Student: The target is EIIAB-Man from Listeria fleischmannii, possibly just one domain of it: MAYILAGHGQYAVAIKESCQMITGQTELFHAVSFTEDMSVENVSGTYRQICEENNVSAVIVDFIGGTPANAALIVQTEFPDVAIVSGLSLSLALQLSLGESTDSAIHGAKEMLTIVQPKNQFLVQSDEGEEEE

The starting nanobody, numbered sequentially along its chain, is: EVQLVESGGGLVQPGGSLRLSCAASGFDFDEYAMSWVRQAPGKGLEWVSYIAYDGDRTNYADSVKGRFTISRDNSKNTLYLQMNSLRAEDTASYYCARGVAGLLGPAVWGQGTLVTVSS

Folding the sequences together gives this model.
Amino acid sequence: MAYILAGHGQYAVAIKESCQMITGQTELFHAVSFTEDMSVENVSGTYRQICEENNVSAVIVDFIGGTPANAALIVQTEFPDVAIVSGLSLSLALQLSLGESTDSAIHGAKEMLTIVQPKNQFLVQSDEGEEEE
Amino acid sequence: EVQLVESGGGLVQPGGSLRLSCAASGFDFDEYAMSWVRQAPGKGLEWVSYIAYDGDRTNYADSVKGRFTISRDNSKNTLYLQMNSLRAEDTASYYCARGVAGLLGPAVWGQGTLVTVSS
Repeated sequence: MAYILAGHGQYAVAIKESCQMITGQTELFHAVSFTEDMSVENVSGTYRQICEENNVSAVIVDFIGGTPANAALIVQTEFPDVAIVSGLSLSLALQLSLGESTDSAIHGAKEMLTIVQPKNQFLVQSDEGEEEE
Repeated sequence: EVQLVESGGGLVQPGGSLRLSCAASGFDFDEYAMSWVRQAPGKGLEWVSYIAYDGDRTNYADSVKGRFTISRDNSKNTLYLQMNSLRAEDTASYYCARGVAGLLGPAVWGQGTLVTVSS
């Protein structure tokens, strides 16, 4: 089983490399870059080749409505069991790499998108909070 | 509410075997990766193993590879750890956790089950 990560410029490549650094996994993700000199047919052709050579579960694109997303819709007509997921992030990719289902990974990625709040652990680590431990 | 309940710990001699179980409730068990972590007395947490939501991918810490086997039965909402060739250094409290504990967001943990490997 594999996933295609796709996005504008080096976005998907960078996320794949970050996942490899954190998890050590090397073969789960196939990164596809969209650059200004590419057509939607170039991108969909790349997806197709990956889908022909691998058991691809989903194409995970940077955002809805761009060329990476539109190319994924084209490939889905040929590979109807391949899901298309938008909103690629490091959190989403990490959860997929660690064995979450697509639905669970989407849910978890939404929960990770939040305003960080100060916690007791932050105060305990300050010089002023030494006795609170 | 989300609950994870470990069982199957106990006292065992070196070279012996144990099977741990984790009963899960309050969530869609078959959509989540599951993990075993352990904590030896007075030590930090050590990741032991994980299993993907559908059971198709597993991974192990080098310290247990070849001796421990993680498995799941999604029809029974149960996670297992088969521990063979036990050593004194395997003495710890063993916890099942939803997801890969401590890596991505809040961990959901069980209460733990104690494994003691001693003559």

Tutor: Every structure and outcome here is a computed prediction, with no binding measurements behind it.

Student: The first trial is Y32L/Y53L. How does it fare?

Tutor: It is predicted to be damaging. Aromatic tyrosines in the binder's CDR1 and CDR2 become leucines, giving up their rings and hydroxyls. Neither design is placed reliably on the target, so no contact explains the decline, and the starting design remains the baseline.

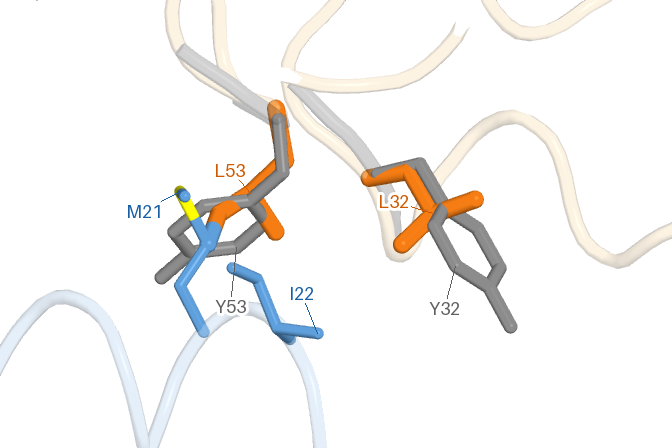
Y32L/Y53L near target Met21 and Ile22, with the old binder laid onto the new pose; close-ups show old side chains in gray, new ones in orange and target residues in blue. Only one of the repeated predictions is pictured each time, with dashes for its possible hydrogen bonds; only those that persist from model to model count as bonds in the text.

Student: What about L103M, in CDR3?

Tutor: That substitution is predicted to be tolerated, with no real change. Methionine is hydrophobic like leucine, though more flexible. The binder's position stays uncertain, and Leu103 is retained.

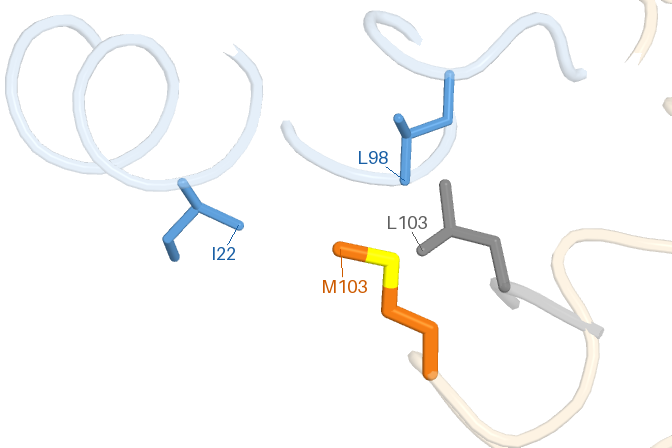
L103M with target Ile22 and Leu98.

Student: And E31D/L103P?

Tutor: The pair is predicted to be damaging. It shortens an acidic side chain in CDR1 and constrains the CDR3 backbone with proline. Without a dependable pose, neither can be singled out.

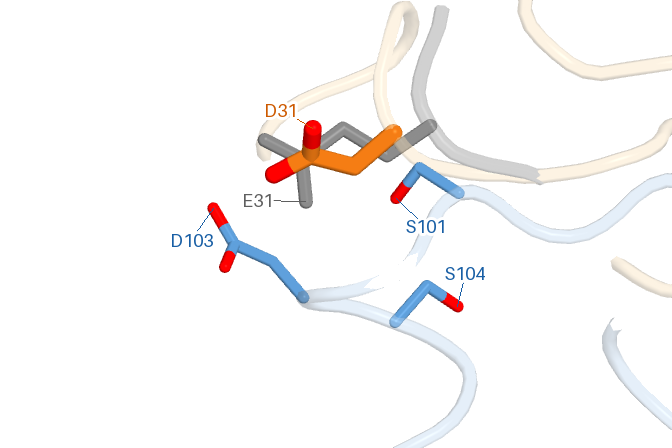
E31D with target Ser101, Asp103 and Ser104.

Student: What happens with Y53R/L104T?

Tutor: The prediction is that it is damaging. CDR2 trades an aromatic ring for a positive charge, and CDR3 trades leucine for a smaller, more polar residue. There are still no trustworthy contacts to compare.

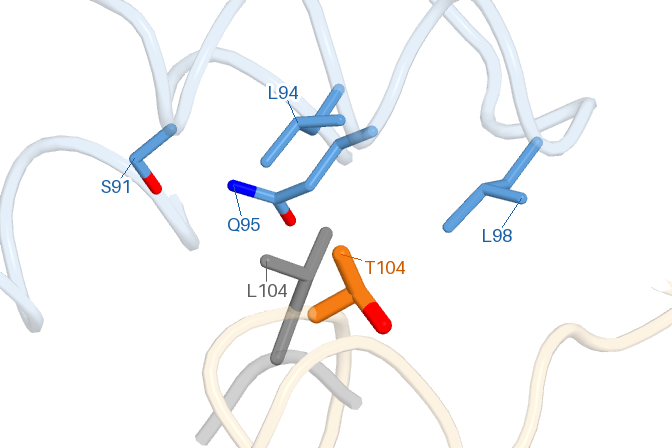
L104T with target Ser91, Leu94, Gln95 and Leu98.

Student: How does Y32T/L103P compare?

Tutor: It is predicted to be tolerated, about level with the baseline. A small threonine in CDR1 and a proline in CDR3 leave the docking unresolved, and neither is kept.

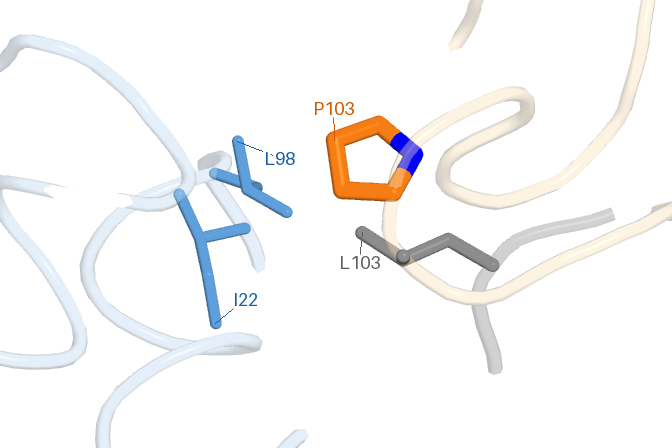
L103P near target Ile22 and Leu98, with the old binder laid onto the new pose.

Student: What does Y50F do, in CDR2?

Tutor: It is predicted to be damaging, although only a hydroxyl is removed. With no settled pose before or after, the reason is unclear.

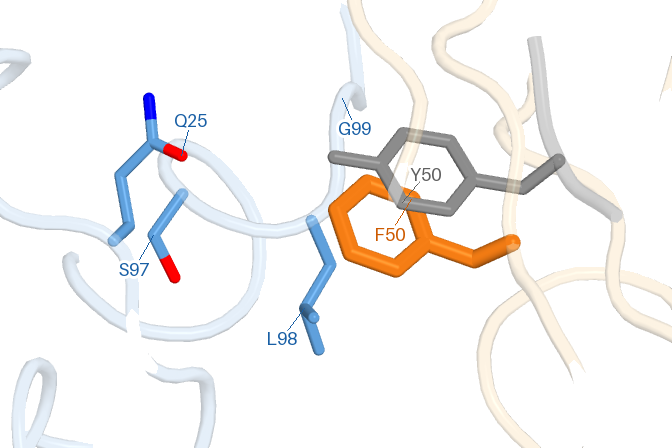
Y50F with target Gln25, Ser97, Leu98 and Gly99.

Student: Next comes Y32T/G99T.

Tutor: This is predicted to be highly advantageous, and it becomes the baseline. A credible pose appears, with binder Thr32 against target Glu100 and binder Thr99, in CDR3, against target Leu98. Threonine offers a methyl group for packing and restricts the backbone more than glycine, which may steady the loop. Y32T brought no gain alongside L103P, so it is tempting to credit G99T, but neither substitution is tested alone.

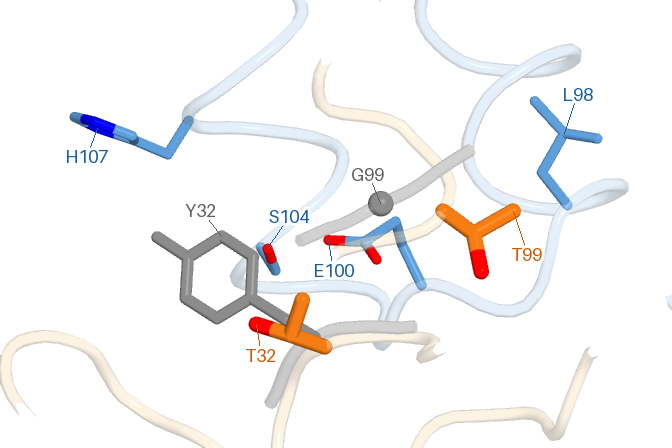
Y32T/G99T with target Leu98, Glu100, Ser104 and His107.

Student: From there, what about E31S/Y53R?

Tutor: That combination is predicted to be severely damaging, and the pose becomes unreliable. In the baseline, binder Glu31 lies against target Ser101 and hydrogen-bonds to it, including backbone to backbone. Binder Tyr53 makes a backbone-to-backbone hydrogen bond with target Gly99 while resting on target Glu100 and Ser101. Serine and arginine could in principle keep the backbone bonds, so the original side chains may help hold them in register, though their shares cannot be separated.

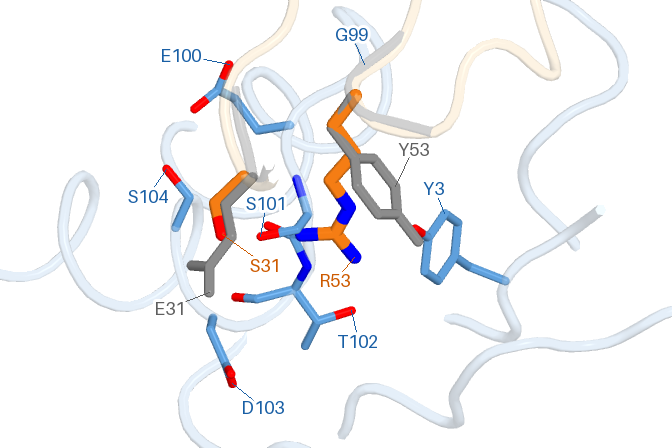
E31S/Y53R laid onto the earlier design's pose, with target residues including Gly99, Glu100, Ser101 and Asp103.

Student: And D56P, in CDR2?

Tutor: It is predicted to be tolerated, without a gain. Binder Asp56 only grazes target Met1, and proline makes no lasting contact as the pose shifts. The position seems peripheral, and Asp56 stays.

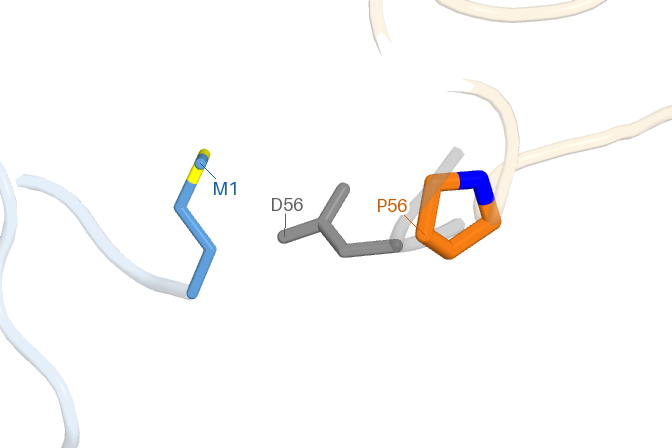
D56P with target Met1.

Student: How does T58S/P106R turn out?

Tutor: The pair is predicted to be advantageous, and both substitutions join the baseline. In CDR3, Pro106 has no consistent target contact, whereas the long, positively charged Arg106 forms a salt bridge with target Glu111. Binder position 58, in CDR2, makes no stable contact as either threonine or serine. The bridge is the likelier explanation, although the trial does not isolate it.

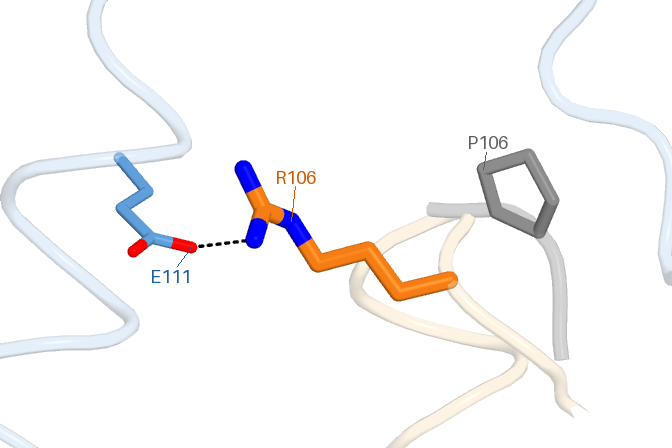
P106R with target Glu111, the old binder laid onto the new pose.

Student: What about T32R/A107M?

Tutor: It is predicted to be strongly damaging. Binder Thr32 by now just brushes target Glu100 and Ser104. Arg32 packs against that glutamate and forms a salt bridge with it, while binder Met107 skims target Leu123, where alanine had no regular partner. But the pose shifts: binder Val100 loses target Leu98 and Glu100, and binder Leu104 loses target Gly108. A new salt bridge apparently cannot make up for disturbed CDR3 packing.

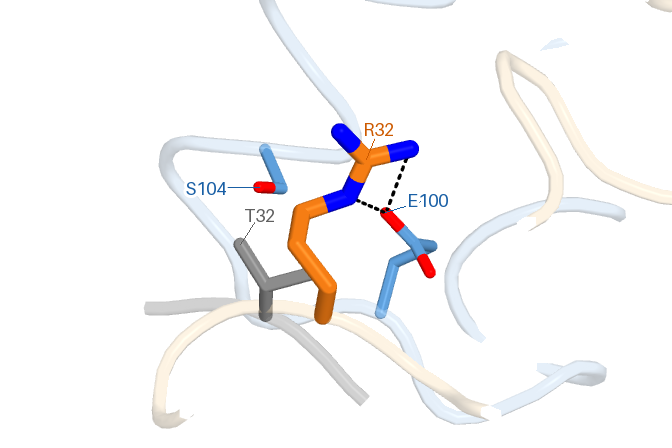
T32R with target Glu100 and Ser104.

Student: And T32N/A33K, both in CDR1?

Tutor: Together they are predicted to be very damaging, leaving no dependable pose. Beside the lightly engaged Thr32, binder Ala33 sits against target Gly99 and hydrogen-bonds through its backbone to target Glu100. Such a close approach may leave no room for lysine, though the asparagine could also contribute.

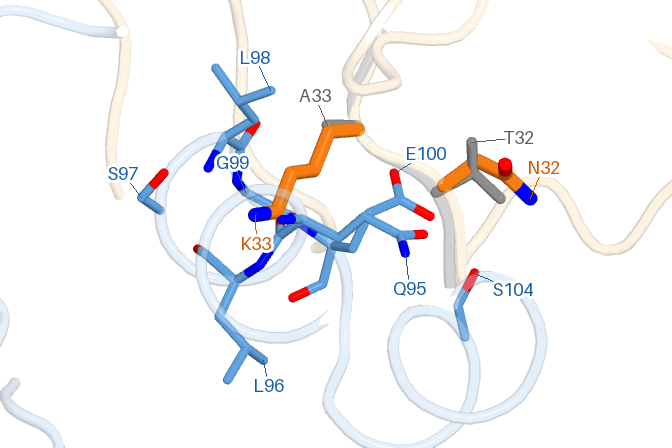
T32N/A33K laid onto the earlier design's pose, with target residues including Leu98, Gly99, Glu100 and Ser104.

Student: What does A33M do on its own?

Tutor: It too is predicted to be severely damaging. The pose that placed binder Ala33 against target Gly99 and Glu100 is no longer supported. Methionine is uncharged, so size is the plausible problem it shares with lysine. Ala33 stays.

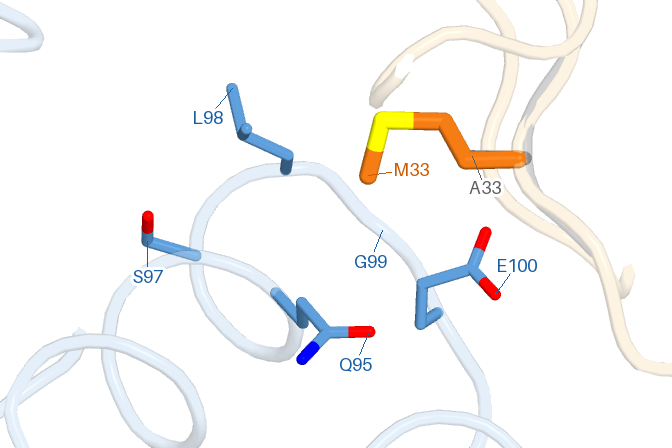
A33M laid onto the earlier design's pose, with target Gln95, Ser97, Leu98, Gly99 and Glu100.

Student: How about R57F, in CDR2?

Tutor: This one is predicted to be tolerated, with little net change. Binder Arg57 lies against target Leu28 and hydrogen-bonds to the backbone of target Leu96 and Ser97. Phenylalanine cannot make those bonds, but packs against target Leu28, Ser97 and Gly99. As the pose shifts, binder Ala33 gains packing with target Glu100, binder Tyr50 settles against target Leu98, and binder Asp56 hydrogen-bonds to the backbone of target Met1. Gains and losses seem to balance, and Arg57 is retained.

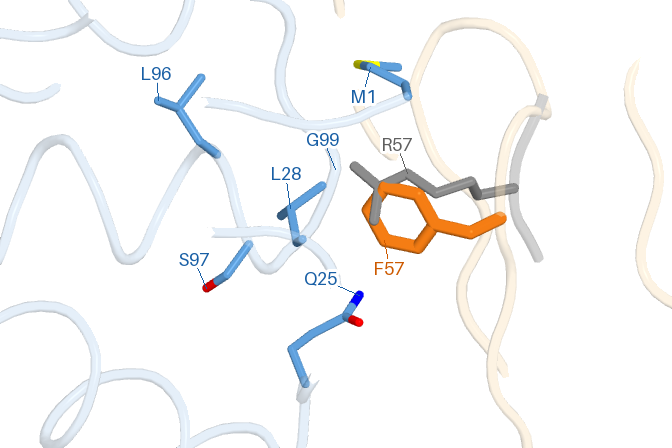
R57F with target residues including Leu28, Leu96, Ser97 and Gly99.

Student: And L103Y?

Tutor: It is predicted to be tolerated, but no better than the baseline. Binder Leu103 rests on target Gln95, while tyrosine meets target Ile22 and Leu98 in a shifted pose. The ring finds hydrophobic partners, apparently exchanging one contact surface for another, so leucine stays.

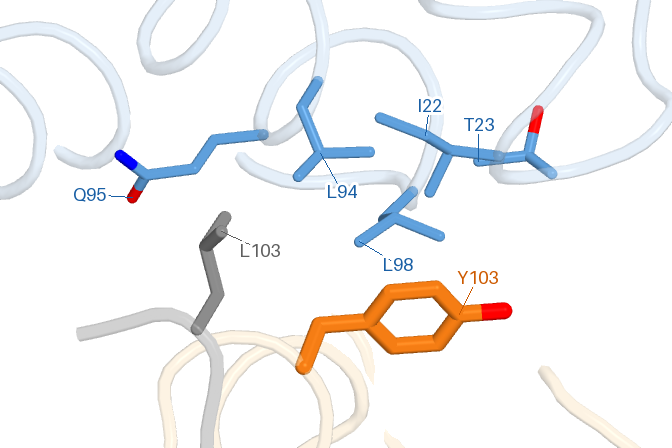
L103Y with target residues including Ile22, Gln95 and Leu98.

Student: What about its neighbor, with L104F?

Tutor: Again the substitution is predicted to be tolerated and essentially neutral. Binder Leu104 covers target Gly108 and Met112, where glycine's lack of a side chain leaves room on the helix. Phenylalanine keeps both and adds target Gln95 as the pose moves. Either hydrophobic residue seems to suit the site, and the baseline is unchanged.

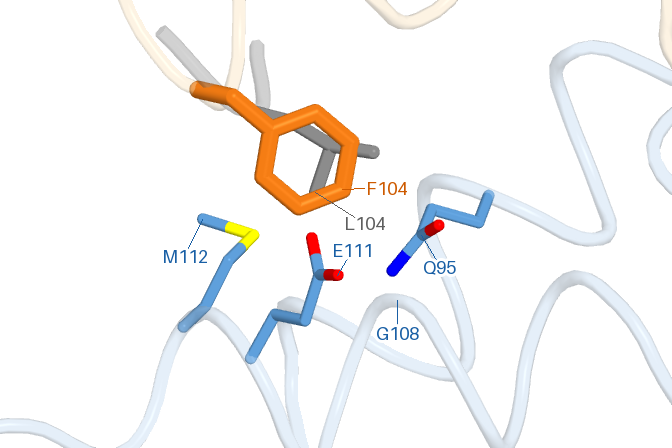
L104F with target Gln95, Gly108, Glu111 and Met112.

Student: How does Y50S fare?

Tutor: It is predicted to be advantageous, and it enters the baseline. Binder Tyr50 makes only glancing contact with target Ser97 and Leu98, and serine makes no persistent contact, so the contacts do not explain the gain. Removing the ring might let nearby loops settle. Phenylalanine, which keeps the ring, fared worse than tyrosine, although that was in the starting design.

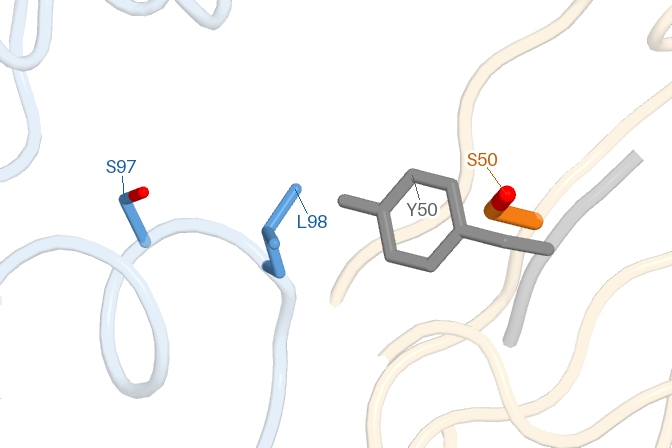
Y50S with target Ser97 and Leu98.

Student: And D56I/G102F?

Tutor: The pair is predicted to be tolerated, with no overall improvement. Neither binder position engages the target steadily, before or after. The pose shifts, separating binder Leu103 from target Met112 and binder Leu104 from target Gly108, and breaking the salt bridge from binder Arg106 to target Glu111. The contacts do not explain why those losses cost so little. Neither substitution is carried forward.

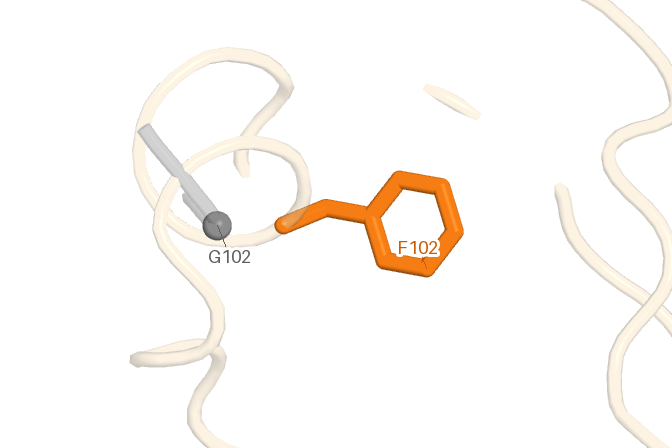
G102F, with no target residue close enough to be drawn.

Student: Which design comes out best overall?

Tutor: The one carrying Y32T/Y50S/T58S/G99T/P106R. It is predicted to be far better than the start, with moderate confidence in its interface. Its sequence is: EVQLVESGGGLVQPGGSLRLSCAASGFDFDETAMSWVRQAPGKGLEWVSSIAYDGDRSNYADSVKGRFTISRDNSKNTLYLQMNSLRAEDTASYYCARTVAGLLGRAVWGQGTLVTVSS

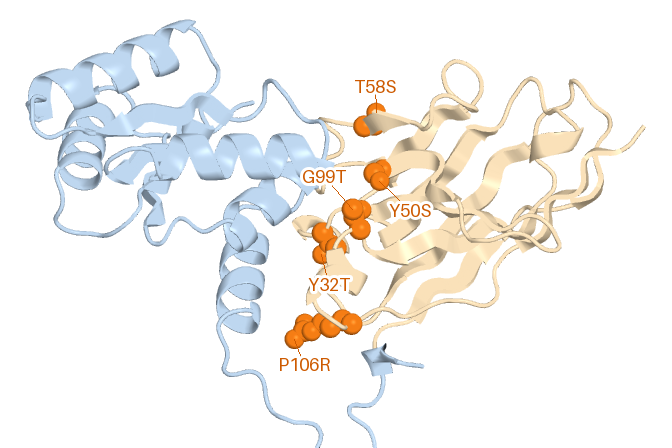
The whole final complex, with the target in pale blue, the binder in pale orange and side chains that differ from the start as orange spheres.

Student: What does this target want from a binder?

Tutor: The predictions favor a close fit around the target's loop from Gly99 to Ser101. Binder Glu31 and Tyr53 supply backbone hydrogen bonds and packing there, although Glu31 also sits near a like charge, target Asp103. Binder Ala33 and Ala52 lie against target Gly99, and position 33 in particular appears to need a small side chain. Binder Arg57 reaches target Leu28 and the backbone of Leu96 and Ser97, with phenylalanine a comparable alternative.

In CDR3, they favor compact side chains that pack, with binder Thr99 and Val100 against target Leu98. Binder Leu103 and Leu104 provide hydrophobic cover for target Leu94, Gly108 and Met112, and aromatic replacements add no benefit. A positive residue at binder position 106 complements target Glu111. Threonine at binder position 32 and serine at 50 are also favored, though only the serine is tested alone.

The predictions argue against long side chains at binder position 33, against replacing Glu31 and Tyr53 together, and against gaining a salt bridge at position 32 at the expense of CDR3 packing.